# Substitutions in a helical minibinder against a Ciona C-type lectin domain-containing protein

The target is a C-type lectin domain-containing protein from Ciona, possibly a single domain of it: MTQQQHICDEHHYRYGLYCYVVVEASLSQSEARNGCVTNFGNDATLAIVKDQLTQNFISTKLPNLVHSYWIGLDRVPAGQSMTSPAPSSVRNGVFEYSDGTRVQRHVWQMWLPRSDVDGNSPTGNCASMTYDHVTSEWRWREQDCSARLNYICQYFIMS

The starting design is a 65-residue minibinder: DDEELSDFELEQIREQLEYLRKRMDRLYRRLEENGGNGADDEELREELEHLYKKVQKLMKYLKSQ

This is the structural model for those sequences.
């Protein structure tokens, strides 16, 4: 078998050893996750963004400031957490990246600021990349998973 | 491969290996839970074989660095 090239497909964007794909097709979060797999391989996920450089790179590729884009963050119910097996409330869950690692409070993250302090406001169990016109930068917004949004996939270049 | 991978790229390979190993662990646990009678056991074994091959390929790249 010939050695495969370490190149992203046409119109896919390489950063490090991952290729990123911006897909303009309004889908629910679960449909978008499945779209990543069916279109780009079983290893493909929604984009996993763990540092500022990756965030900056992806932000330069988003073509439309008025659309939001699904990214690879899901709220895991607290009852399924390794640290909290008892609670049944979905709103008390923590976000995990699509690789199963937890978003930790003291690590870099890009959430939009929350203005609601009472804790009773609805929160989404999914997350989108959404343009913040106040700071002129893309940020992460908690998002209802049934919303129909565009999406960003990633796949590993050596898969 | 003649190209030397950057520290950033090497770390991405290590992260990918950890992800693949976690995914394999979940599939092994599901096979164990199924007790050899799962309707999806053949699909699980095929996926495990694919993941194993990917892990071996990535470990060879790490070894060559």
């Amino acid at each position: 078998m010939t050695q495969q090239q370490h190149i992203c497909d046409e119109h896919h964007y390489r950063y490090g050893l991952y290729c990123y794909v911006v897909v303009e097709a309004s889908l629910s979060q679960s449909e978008a996750r499945n779209g990543c797999v069916t279109n780009f391989g079983n290893d493909a996920t929604l984009a996993i963004v763990k540092d500022q450089l990756t965030q900056n790179f992806i932000s330069t590729k988003l073509p439309n400031l008025v659309h939001s884009y699904w990214i690879g963050l899901d709220r895991v119910p607290a009852g399924q957490s390794m640290t909290s097996p008892a609670p049944s409330s979905v709103r008390n869950g923590v976000f995990e990246y699509s690789d199963g690692t937890r978003v930790q409070r003291h690590v870099w993250q890009m959430w939009l600021p929350r203005s609601d302090v009472d804790g009773n406001s609805p929160t989404g169990n999914c997350a989108s990349m959404t343009y913040d016109h106040v700071t002129s930068e893309w940020r992460w917004r908690e998002q209802d998973c049934s919303a129909r949004l565009n999406y960003i996939c990633q796949y590993f270049i050596m898969s | 491969d003649d190209e030397e991978l950057s520290d950033f790229e090497l770390e991405q390979i290590r992260e990918q290996l950890e992800y693949l190993r976690k995914r394999m662990d979940r599939l092994y646990r599901r096979l164990e839970e199924n007790g050899g009678n799962g309707a999806d056991d053949e699909e699980l074994r095929e996926e495990l074989e694919h993941l194993y091959k990917k892990v071996q390929k990535l470990m060879k790249y790490l070894k060559s660095q």

The target site spans strands and loops. Tyr15, Gly16, Leu17, Tyr18, Phe156 and Met158 offer mostly nonpolar surface, while Arg14, Asn42, Asp43, Thr45, Ser159 and the loop from Ser98 to Thr101 offer polar and charged groups.

All structures and binding effects described here are predicted rather than measured. Each variant is built on, and compared with, the best design so far, called the template. The first template is the starting design, which cannot be placed reliably on the target.

## Arg23Tyr, Glu47Gln and Lys57Trp

With Arg23Tyr in helix 1 and Glu47Gln and Lys57Trp in helix 2, the variant ranks higher and becomes the template. Tyr23 lies against target Asn42 and Asp43 and hydrogen-bonds to the Asn42 backbone. Trp57 rests on target Met158, while Gln47 has no consistent partner. The aromatic rings may help settle the binder, but no substitution is tested alone.

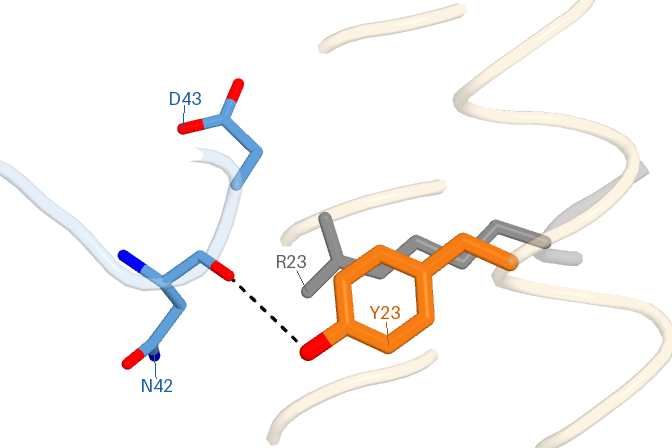
Arg23Tyr beside target Asn42 and Asp43, with the old side chain gray, the new one orange and target residues blue. In every panel, a dashed line is a polar contact in that particular model; only those that persist from model to model count as bonds in the text.

## Tyr19Arg and Lys54Gln

Pairing Tyr19Arg in helix 1 with Lys54Gln in helix 2 sends computed binding sharply down. In the template, Tyr19 contacts target Asp43, Thr45 and Asp99 and hydrogen-bonds to the Asp43 backbone, while Lys54 forms a salt bridge with Asp43. The variant has no dependable placement. Losing either the ring or the lysine's charge could be responsible.

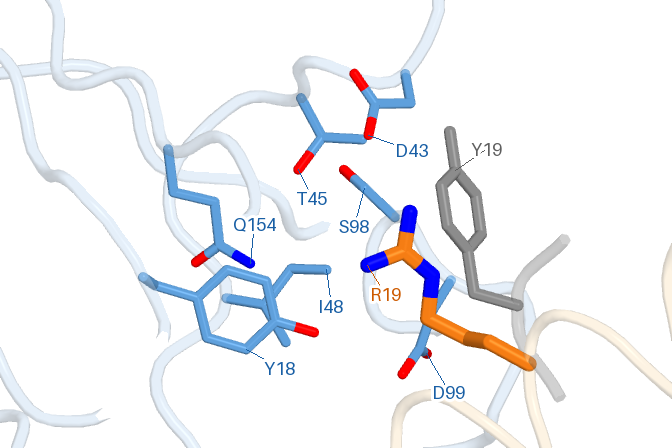
Tyr19Arg among target residues including Asp43, Thr45 and Asp99.

## Phe8Trp, Tyr19Arg and Lys22His

The helix 1 combination Phe8Trp, Tyr19Arg and Lys22His ranks far lower, and its position on the target is uncertain. The template's Phe8 lies against target Tyr15 and Gly16, and its Lys22 grazes target Asp99 to Thr101. Both setbacks share Tyr19Arg, suggesting that nearby aspartates are not enough to make arginine suitable here.

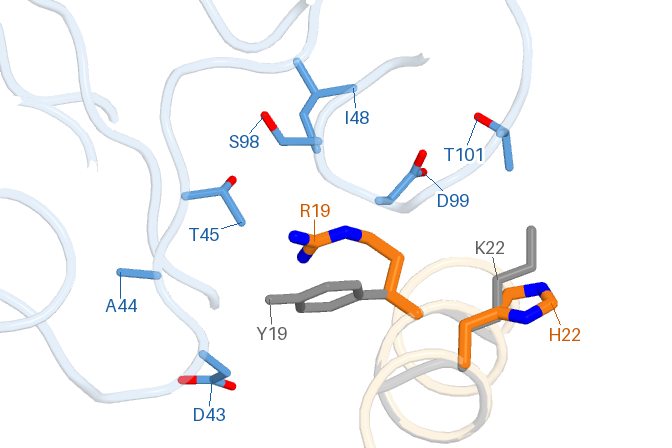
Tyr19Arg and Lys22His, overlaid on the template's pose, near target Asp43, Thr45, Asp99 and Thr101.

## Gln16His

Gln16His alone, in helix 1, comes out ahead in the prediction and is kept. Like glutamine, histidine hydrogen-bonds to target Tyr18 and Asp43 and fits against Tyr18 and Phe156. Binder Ile13 also gains contact with Phe156. A flat, less flexible ring plausibly suits these aromatic neighbors while preserving the polar interactions.

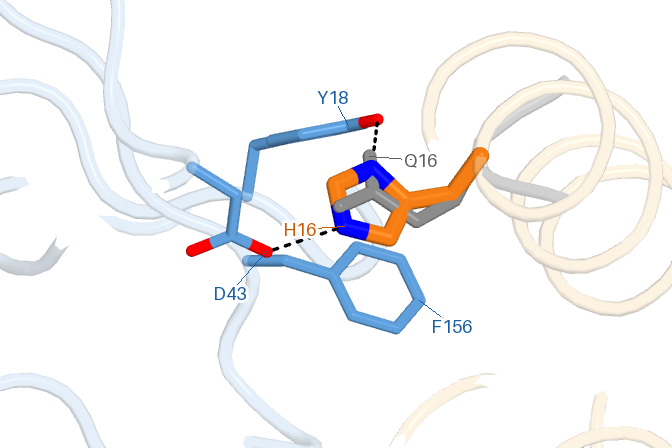
Gln16His with target Tyr18, Asp43 and Phe156.

## Tyr19Met and Trp57Arg

Computed binding goes up with Tyr19Met and Trp57Arg, and both enter the template. Met19 stays against target Asp43 and Asp99, without tyrosine's hydrogen bond or Thr45 contact. Arg57 trades packing on target Met158 for a hydrogen bond to the Ser159 backbone. Elsewhere, binder Lys22 gains a backbone partner in target Gly100, and Tyr23 loses its bond to target Asn42. Which exchange supplies the gain is unresolved.

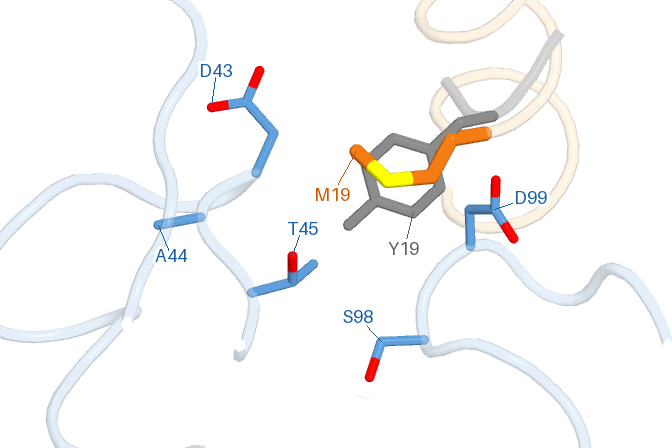
Tyr19Met near target Asp43, Thr45 and Asp99.

## Gln12Glu and Lys22Arg

Gln12Glu and Lys22Arg, both in helix 1, leave the variant far behind in the prediction, with no reliable docking. The template's Gln12 nestles against target Gly16 and Tyr18 and hydrogen-bonds to the Leu17 backbone. Glutamate would bring charge there and remove a hydrogen-bond donor, although disturbing the bond from Lys22 to target Gly100 could also matter.

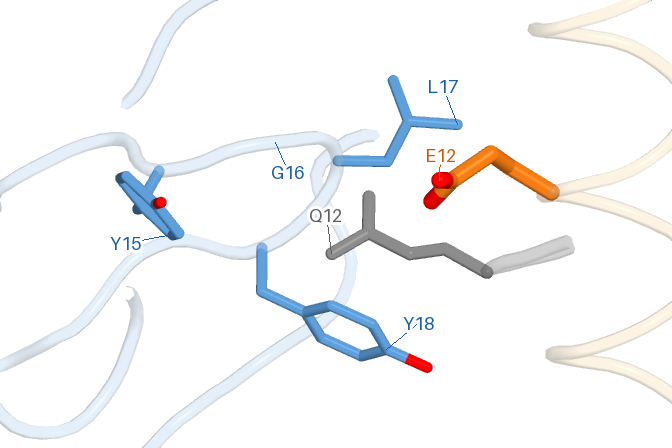
Gln12Glu beside target Tyr15, Gly16, Leu17 and Tyr18.

## His16Ser, Arg57His and Tyr61Lys

The variant carrying His16Ser, Arg57His and Tyr61Lys ranks far lower and finds no clear binding position. Serine is probably too short to span target Tyr18, Asp43 and Phe156 as His16 does. In helix 2, the Arg57 bond to target Ser159 and the Tyr61 contact with target Met158 are also at stake.

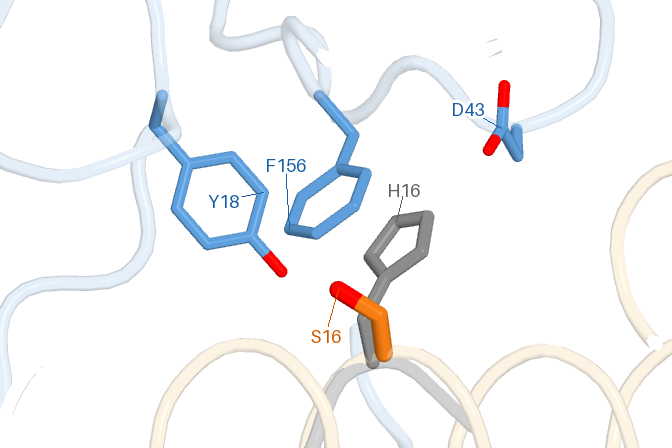
His16Ser, overlaid on the template's pose, with target Tyr18, Asp43 and Phe156.

## Glu9Leu and His16Val

With Glu9Leu and His16Val in helix 1, computed binding goes down steeply and the placement becomes uncertain. Leucine cannot reproduce the salt bridge from Glu9 to target Arg14, nor can valine's side chain hydrogen-bond to target Tyr18 and Asp43. Either loss could explain the drop.

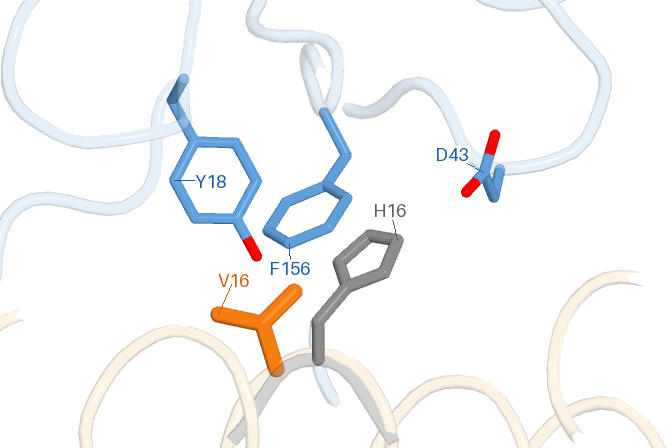
His16Val, overlaid on the template's pose, with target Tyr18, Asp43 and Phe156.

## Phe8Gln

On its own, Phe8Gln ranks far lower. Phenylalanine covers target Tyr15 and Gly16, whereas glutamine makes no lasting contact, and binder Gln12 also loses touch with Gly16. The large nonpolar ring appears to hold this end of helix 1 against the target.

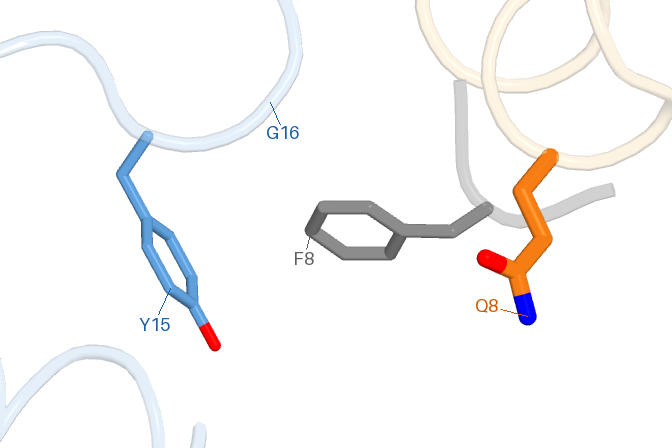
Phe8Gln beside target Tyr15 and Gly16.

## Leu5Met and Val55Ala

Leu5Met, in a loop, and Val55Ala, in helix 2, come out ahead in the prediction and are carried forward. Met5 reaches target Leu17 and Met158, where leucine made no stable contact, and binder Tyr23 gains a hydrogen bond to the target's Ser98 backbone. Neither residue at position 55 steadily engages the target. The added nonpolar packing is a likely contributor, though alanine could act indirectly.

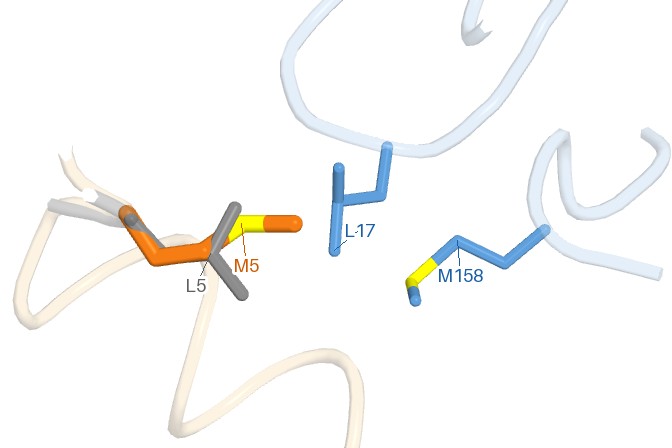
Leu5Met with target Leu17 and Met158.

## Met5Glu and Met19His

Met5Glu with Met19His ranks far lower. Glu5 lets go of target Leu17 and Met158, as might be expected of a charge facing nonpolar groups, and His19 keeps target Asp99 but loses Asp43. The binder shifts: its Leu51 reaches Asp43, but its Phe8, Gln12 and Tyr23 part from target Tyr15, Tyr18 and Ser98, respectively.

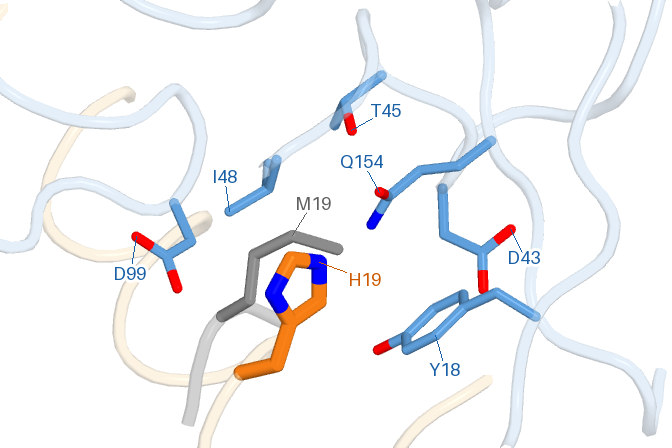
Met19His among target residues including Asp43, Thr45 and Asp99.

## Phe8Met and Leu58Asp

Computed binding goes far down with Phe8Met and Leu58Asp. Met8 only brushes target Gly16. In helix 2, Leu58 lies on target Phe156 and Met158, but aspartate retains only Met158, and its charge probably suits this patch poorly. The binder moves, and its other losses include the salt bridge from Lys54 to target Asp43.

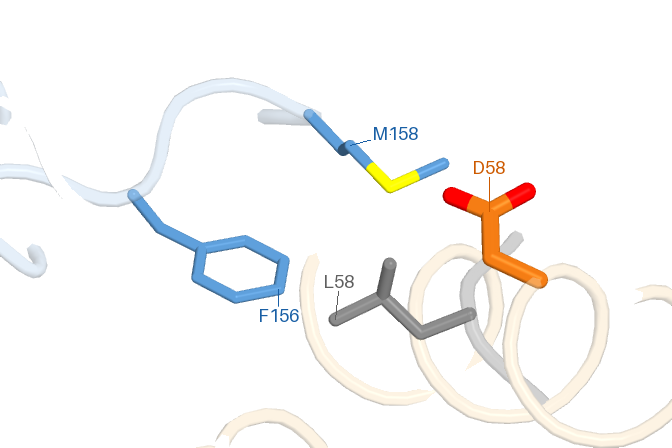
Leu58Asp with target Phe156 and Met158.

## His50Gly and Tyr61Ile

The helix 2 pair His50Gly and Tyr61Ile ranks about level with the template and is not adopted. Position 50 only skims target Asn42 in either form, and isoleucine takes over tyrosine's contact with target Met158, suggesting that no ring is required. Binder Ile13 loses its Met158 contact, while Lys54 switches a hydrogen bond from target Met158 to Asn42.

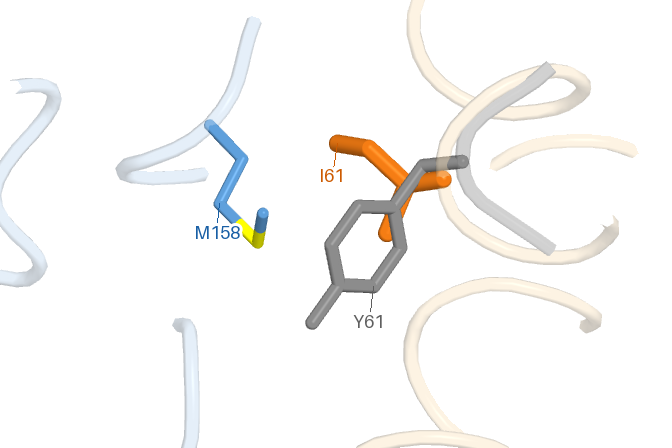
Tyr61Ile beside target Met158.

## Gln12Leu, Tyr23Phe and Lys54Arg

Together, Gln12Leu, Tyr23Phe and Lys54Arg come out far behind in the prediction. Leu12 touches target Leu17 without glutamine's backbone bond, and Phe23, lacking a hydroxyl, leaves target Ser98 for Thr45. Arg54 preserves the salt bridge to target Asp43. Binder Arg26 gains salt bridges to target Asp74 and Glu96, but these apparently cannot offset the losses, which include Met5 and Phe8 contacts along target Tyr15 to Leu17.

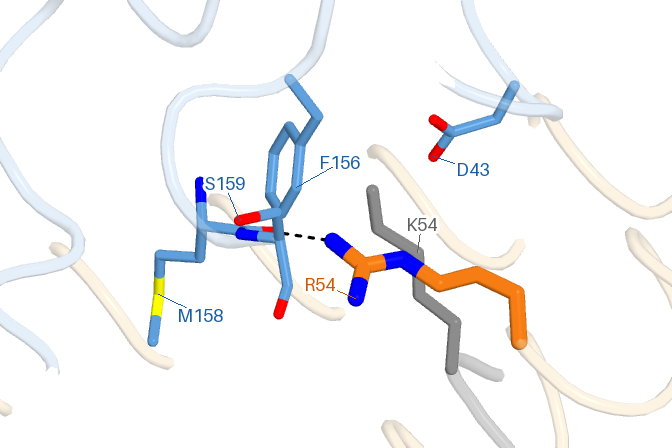
Lys54Arg with target Asp43, Phe156, Met158 and Ser159.

## Met19Gln and Arg57Leu

Introducing Met19Gln and Arg57Leu gives a much lower rank. Gln19, like histidine earlier, retains target Asp99 but not Asp43, hinting that this position prefers a less polar side chain. Leu57 gives up the bond to target Ser159 and scarcely reaches Met158. Binder Phe8, Tyr23 and Lys54 also lose interactions.

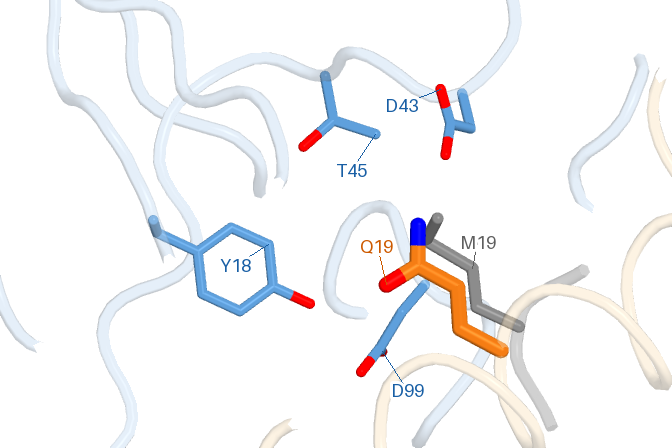
Met19Gln with target Tyr18, Asp43, Thr45 and Asp99.

## Ile13Val and Leu51Asp

Computed binding goes down with Ile13Val in helix 1 and Leu51Asp in helix 2. Ile13 fits against target Leu17, Phe156 and Met158, which the shorter valine only grazes. Asp51 places negative charge where leucine lightly met target Asn42 and Asp43. Looser packing and repulsion are both plausible causes.

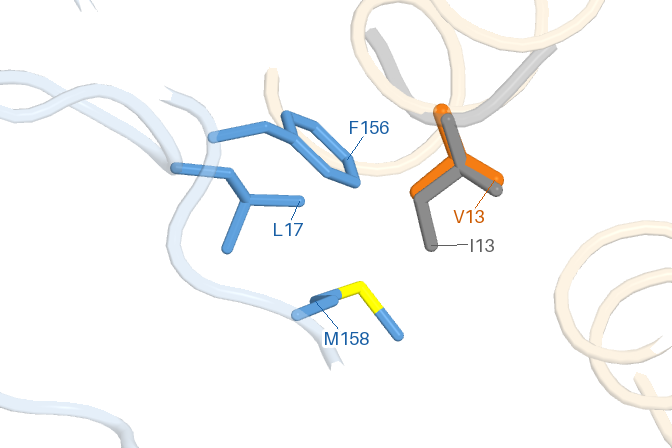
Ile13Val with target Leu17, Phe156 and Met158.

## Lys22Arg and His50Asp

Lys22Arg with His50Asp ranks higher and becomes the template. Glancing contacts turn into hydrogen bonds: Arg22 bonds to the backbone of target Asp99 and rests on Gly100, while Asp50 bonds to target Asn42. Binder Lys54 and Arg57 lose their bonds to the target backbone. Since Arg22 is acceptable here, Gln12Glu looks the likelier cause of their earlier joint setback.

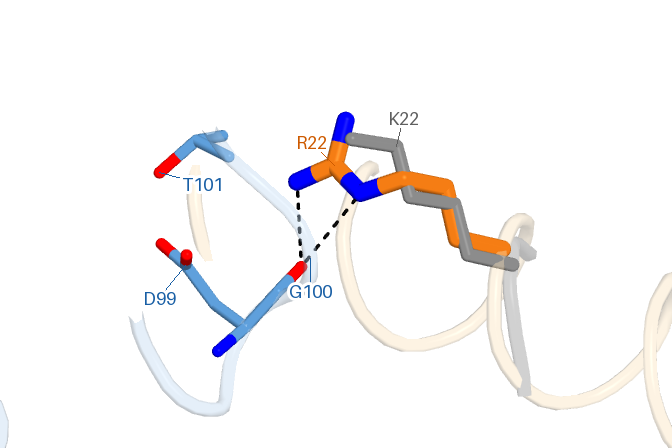
Lys22Arg beside target Asp99, Gly100 and Thr101.

## Gln12Arg, Ile13Asn and Tyr23Ile

The prediction puts Gln12Arg, Ile13Asn and Tyr23Ile far behind. Arg12 contacts target Leu17 and Ile157 without the backbone bond, Asn13 leaves the nonpolar patch, and Ile23 exchanges the bond to target Ser98 for contact with Thr45. The binder shifts, losing its Met5 packing and Glu9 salt bridge. Any of the substitutions could contribute.

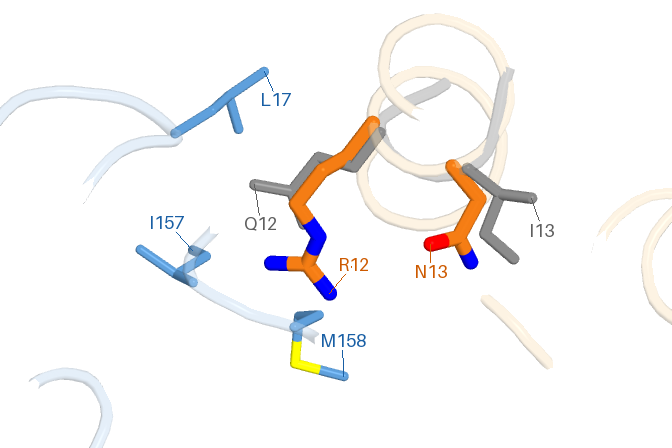
Gln12Arg and Ile13Asn near target Leu17, Ile157 and Met158, with the template overlaid on the variant's pose.

## Met5Leu and Gln12Met

With Met5Leu and Gln12Met, computed binding goes sharply down. Leu5 keeps target Met158 but loses Leu17. Met12 still contacts target Gly16, Leu17 and Tyr18 but lacks the backbone hydrogen bond, suggesting that packing alone is insufficient there. Binder Met19, Tyr23 and Leu58 lose interactions too.

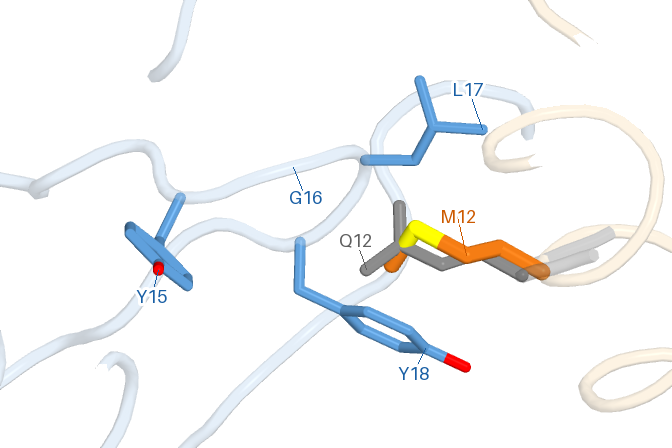
Gln12Met beside target Tyr15, Gly16, Leu17 and Tyr18.

## The final design

The best design is the template produced by Lys22Arg and His50Asp, and it ranks far higher than the start. It also carries Leu5Met, Gln16His, Tyr19Met, Arg23Tyr, Glu47Gln, Val55Ala and Lys57Arg.

Its sequence is: DDEEMSDFELEQIREHLEMLRRYMDRLYRRLEENGGNGADDEELREQLEDLYKKAQRLMKYLKSQ

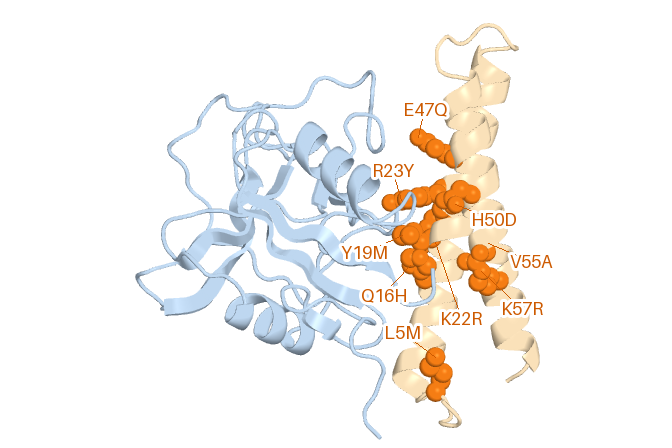
The final complex, with the target pale blue, the binder pale orange and side chains that differ from the start as orange spheres.

## What the target wants from a binder

The predictions favor nonpolar cover over target Leu17, Phe156 and Met158, supplied by binder Met5, Ile13, Leu58 and Tyr61, with isoleucine apparently tolerated at 61. They also favor keeping Phe8, although it is not among the final model's steady contacts, and a largely nonpolar Met19 against target Asp43 and Asp99.

The favored polar residues have specific partners. Binder His16 hydrogen-bonds to target Tyr18 and Asp43, and Asp50 to target Asn42. Binder Gln12, Arg22 and Tyr23 bond to the target backbone at Leu17, Asp99 and Ser98, respectively, while Glu9 and Lys54 form salt bridges with target Arg14 and Asp43.

The predictions disfavor acidic residues at binder positions 5 and 58, smaller side chains at 13 and 16, replacement of Gln12, and arginine, histidine or glutamine at 19. Most of these preferences are inferred from combined substitutions. Only the preferences for histidine over glutamine at 16 and phenylalanine over glutamine at 8 rest on single changes.